# Designing a minibinder against an HTH lysR-type domain-containing protein

Our target was an HTH lysR-type domain-containing protein from Gammaproteobacteria.

Target sequence: MARNPISIEVLETLDAIDRRGSFAKAAEELNKATSAISYAVQKLEEQLDIALFQRMGRRSVLTPAGRLILAEGRDILQTTRRLADKAKEVATGWEPRISIGLESLHSFPDFFNVINEFLQAFPTIEIDISECVLNGGWEALEQSRVDLLVGSPGPVPSQKGYRSVAIGRVELVPVIAAKHALASHASAKKQNIESVMRQLRRVVIHDTSFNGILRSEGLSSDGQMFYVQNMDQKIQAILAGIGIGNLPKHRIQGYLDKGVLLPLDIKQQDNAESFLAWKISNKGKGLRALTETLIIK

Starting binder: MARYRLRKRDRESGRVRVFRFDSEDALKEFLSYLIYYQDGFILILFDYEVEGSDISDDLARFLYNFFKNYRFRLRR

Every structure and binding effect here was a computed best guess, and none was measured.

## 1. R15L+R17I+F19V+F41W

We began with binder Phe41, nestled in a hydrophobic target pocket that included Pro174, Met197, Ile244 and Leu264. Binder Phe19 lay against target Leu219, while the two arginines only grazed the target.

According to the prediction, these mutations decreased binding, so we kept the starting design. Trp41 reached target Arg202 but lost Asn246 and Leu264, while Ile17 and Val19 met target Glu217. The larger ring may have fitted poorly, though any of the four mutations could have contributed.

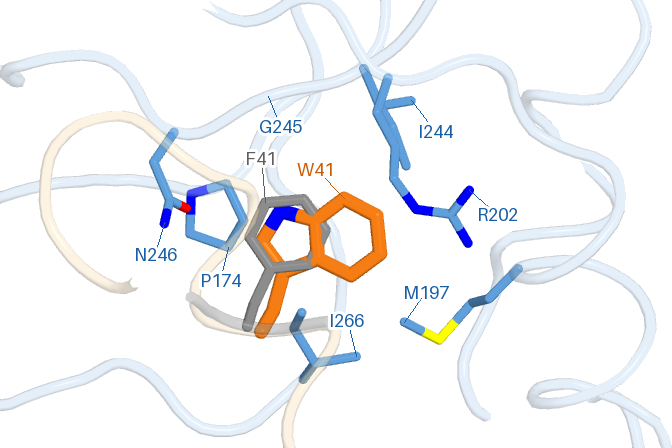
F41W, with the old side chain gray, the new one orange, and target residues including Met197, Arg202 and Ile244 blue. Each close-up shows one of several predicted models, with close polar atoms joined by dashes; the description keeps to bonds found in a majority of the models.

## 2. I42P+L45D

In the binder's second helix, Ile42 rested on target Met197 and Arg202, and Leu45 on target Glu194 and Arg198.

The model placed this mutant below the best design so far. Pro42 made no lasting contact, and Asp45 put a negative charge beside target Glu194. Repulsion and lost packing were plausible causes, as was proline's tendency to disturb helices.

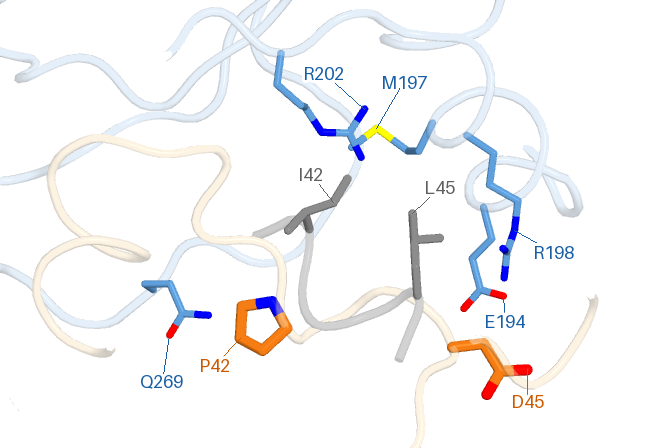
I42P+L45D with target Glu194, Met197, Arg198 and Arg202.

## 3. D39E+L45D

Binder Asp39, in a loop, formed a salt bridge with target Lys234 and hydrogen-bonded to the backbone of Asn246. Binder Leu45 leaned on target Glu194 and Arg198.

The predicted outcome was a loss of binding. Glu39 touched target Arg202 and Gly245 but kept neither polar bond, and Asp45 again faced target Glu194. Perhaps the longer acid misplaced its charge, although repulsion at position 45 could also explain the loss.

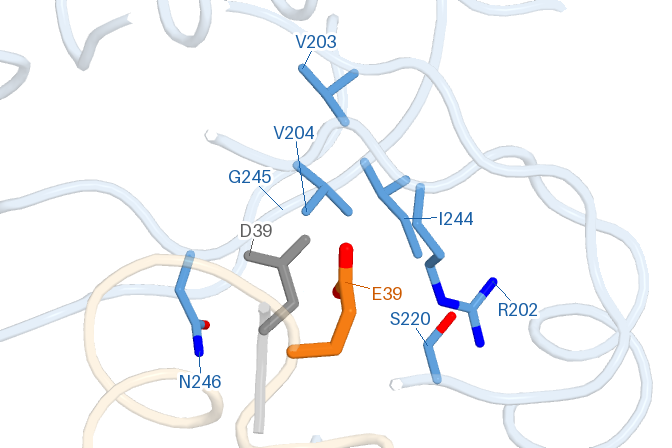
D39E with target Arg202, Gly245 and Asn246.

## 4. D10E+N69Q

Asp10, on the binder's first strand, paired with target Arg198 despite the nearby negative Asp222. Binder Asn69 lay against target Lys267.

Lengthening both side chains was predicted to be detrimental. Glu10 lost the salt bridge and merely brushed target Ser221, while Gln69 only skimmed target Lys267 and Gln268. Since their chemical groups were unchanged, reach probably mattered.

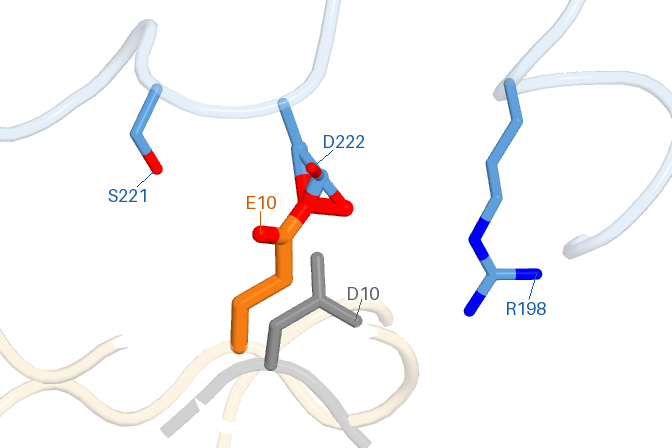
D10E with target Arg198, Ser221 and Asp222.

## 5. L34I+F41K

Leu34, in the binder's first helix, had no regular target partner, whereas Phe41 filled the hydrophobic pocket.

The computed verdict was strongly destabilizing for binding. No reliable bound arrangement emerged, so we had no new contacts to interpret. The cost of burying lysine's charge seemed the likeliest cause, though isoleucine might also have unsettled the helix.

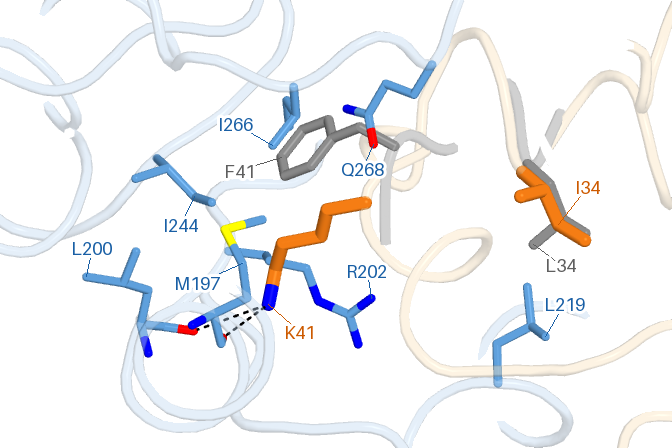
L34I+F41K with target Met197, Leu219, Ile244 and Ile266.

## 6. D39Q+L45K

We returned to binder Asp39, paired with target Lys234, and binder Leu45, beside target Glu194 and Arg198.

With these mutations, the binder's predicted grip loosened sharply, and the model could not place it with confidence. Removing an acid and adding a base near positive target residues may have spoiled the charge match.

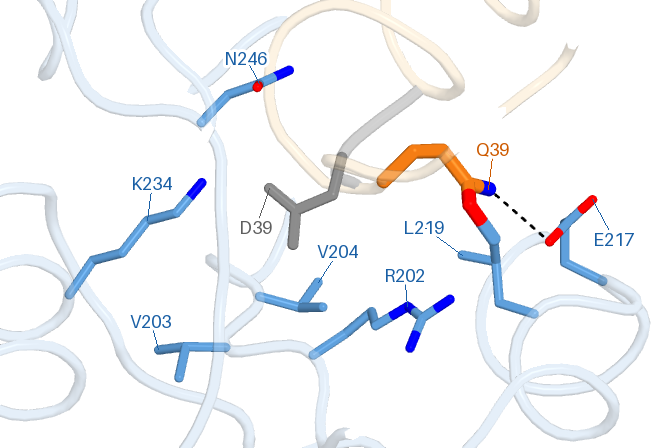
D39Q with target Arg202, Lys234 and Asn246.

## 7. R17K+E29F+Q38G+F46H

Glu29, on the binder's first helix, touched target Asn135, and the binder's loop residue Gln38 met target Val204 and Leu219. Binder Arg17 and Phe46 had little or no steady contact.

According to the structural model, this mutant increased binding, and we carried all four mutations forward. Phe29 settled against target Trp138, Pro155 and Pro157, while Lys17, Gly38 and His46 offered little direct contact. Aromatic rings pack well on tryptophan and proline, making Phe29 an attractive explanation, but its effect was not isolated.

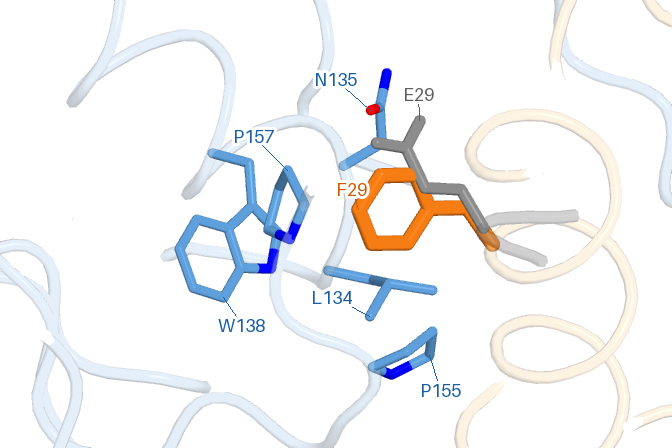
E29F with target Asn135, Trp138, Pro155 and Pro157.

## 8. K17S+L45N

Binder Lys17 skimmed the target around Gly218, while binder Leu45 still lay across target Glu194 and Arg198.

The prediction put this pair below the best design so far. Ser17 hardly reached the target, and Asn45 kept target Glu194 but lost Arg198. Leucine probably suited the hydrocarbon stems of those charged residues better than a polar amide did.

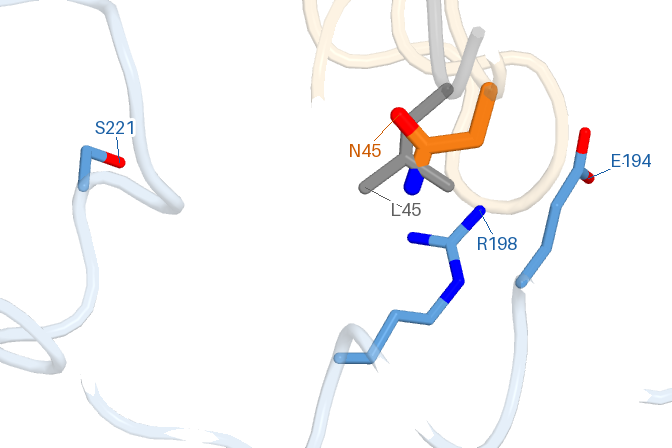
L45N with target Glu194, Arg198 and Ser221.

## 9. Y33W+G40P

Binder Tyr33 touched target Asp207 and hydrogen-bonded to Ser216 and the backbone of Ile205. Gly40, at the start of the binder's second helix, had no steady partner.

The modelled outcome was a gain in binding, and this became the best design so far. Trp33 gave up target Ser216, kept the Ile205 bond and added packing against Leu134 and Val204. Binder Pro40 met target Asn246. The broader ring may have covered more hydrophobic surface, proline may have steadied the helix start, or both.

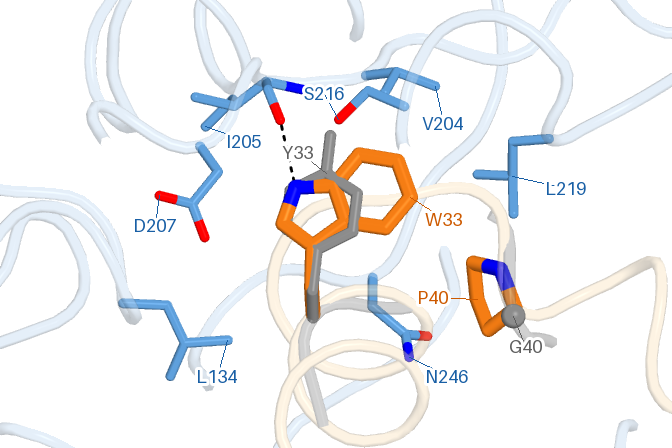
Y33W+G40P with target Leu134, Val204, Ile205 and Asn246.

## 10. K17S+F29K+F41W+N69Y

On the binder, Phe29 covered the patch around target Trp138, and Phe41 occupied its pocket. Lys17 grazed target Gly218, and Asn69 touched target Lys267.

This combination was predicted to be highly detrimental. Lys29 retained only target Asn135, and Trp41 again lacked target Leu264. Tyr69 added target Gln268, while Ser17 held nothing. Uncovering the hydrophobic patch probably hurt, although we could not apportion the loss.

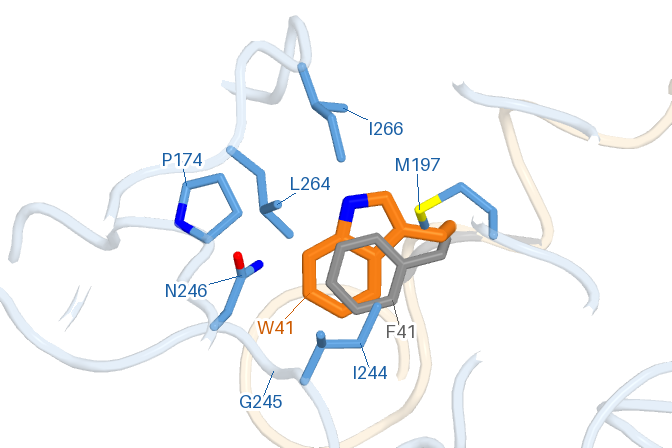
F41W with target Pro174, Met197, Ile244 and Leu264.

## 11. F21M+F66R

Binder Phe21 made no consistent target contact. Phe66, in the binder's third helix, held target Gln269 through packing and a backbone hydrogen bond.

The model judged these mutations destabilizing for binding. Met21 found no partner, and Arg66 only brushed target Asp270. The binder shifted, making some new contacts but losing bonds to target Glu194, Ile205 and Asn246. The phenylalanines may have supported the binder's own shape.

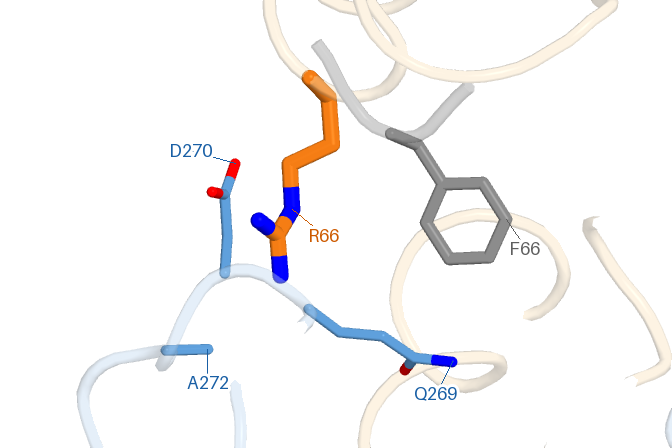
F66R with target Gln269, Asp270 and Ala272.

## 12. D25E+Y37W

Binder Tyr37 sat among target residues including Val133, Ile205 and Met231, hydrogen-bonding to Glu103 and the Leu105 backbone. Binder Asp25 bonded to the backbone of target Ser158.

Once both were replaced, the modelled grip was much looser. Trp37 lost those two hydrogen bonds and contact with target Met231, while Glu25 traded its bond for packing on target Pro157. Tryptophan apparently could not stand in for tyrosine's hydroxyl, though Glu25 may have shared the blame.

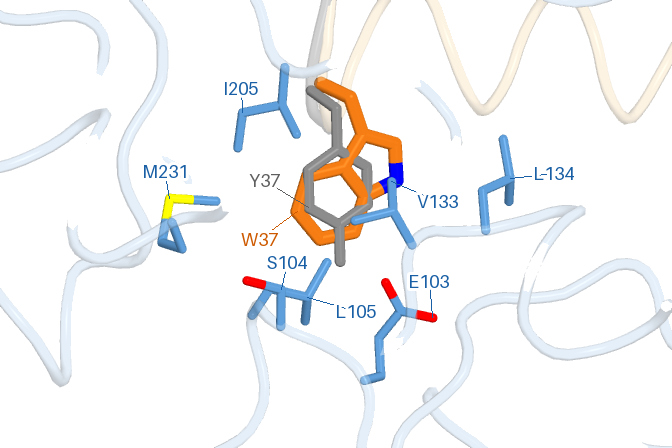
Y37W with target Glu103, Leu105, Ile205 and Met231.

## 13. D25M+Y37L

Here binder Asp25 and Tyr37, with their hydrogen bonds to target Ser158, Glu103 and Leu105, gave way to nonpolar residues.

According to the model, binding decreased greatly. Met25 lay on target Pro155 and Pro157, and Leu37 on target Val133, Leu134 and Ile205, but those bonds were gone. Hydrophobic packing seemed a poor substitute for them.

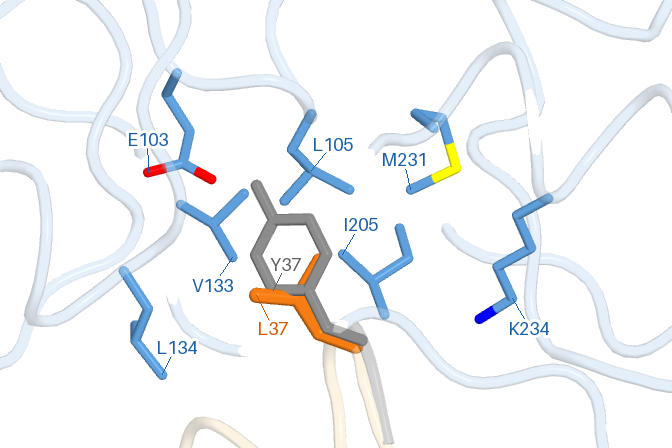
Y37L with target Glu103, Val133, Leu134 and Ile205.

## 14. H46F+N69D

His46, on the binder's third strand, lightly touched target Ser221 and Asp222, while binder Asn69 rested on target Lys267.

The prediction placed this mutant far below the best design so far. Phe46 only grazed target Ser220, Asp69 had no steady partner, and binder Arg11 lost its salt bridge to target Glu194. These contacts did not readily explain so large a drop.

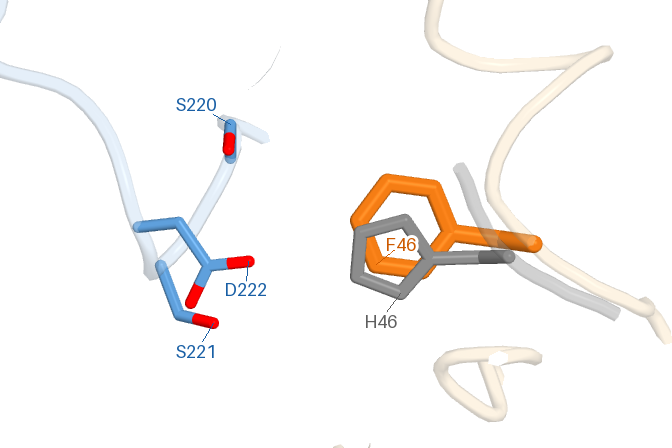
H46F with target Ser220, Ser221 and Asp222.

## What the predictions favored

The best design overall was mutant 9, carrying R17K+E29F+Y33W+Q38G+G40P+F46H. It had a confidently modelled interface and was predicted to bind far better than the start.

Final binder: MARYRLRKRDRESGRVKVFRFDSEDALKFFLSWLIYYGDPFILILHDYEVEGSDISDDLARFLYNFFKNYRFRLRR

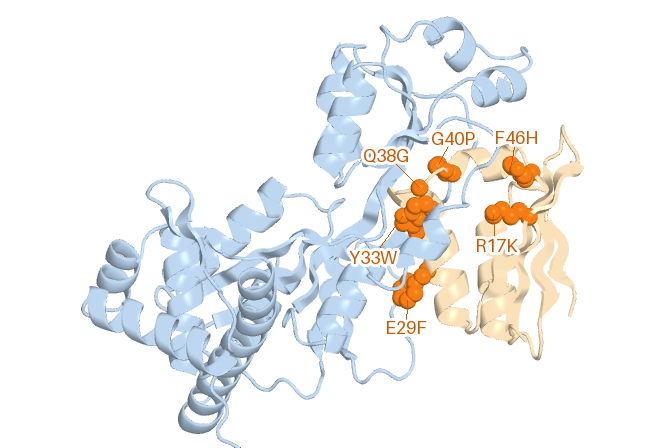
The final complex, with the target pale blue, the binder pale orange, and side chains that differ from the start as orange spheres.

So what did this target want? Mutations always came in groups, so each lesson was an inference. The predictions favored an aromatic face on the binder's first helix: Phe29 against target Trp138 and nearby prolines, Trp33 against target Leu134 and Val204, and Tyr37 hydrogen-bonded to target Glu103 and Leu105. Binder Tyr36 also packed there but was never varied.

Further along the binder, they favored a short acid at 39, finally paired with target Arg202, proline at 40, phenylalanine in the pocket at 41 and leucine at 45. Binder Asp10, His46, Phe66 and Asn69 also seemed worth keeping. They disfavored mutants with lysine at 29 or 41, a larger ring at 37 or 41, no hydroxyl at 37, longer acids at 10 or 39, or a polar or charged side chain at 45.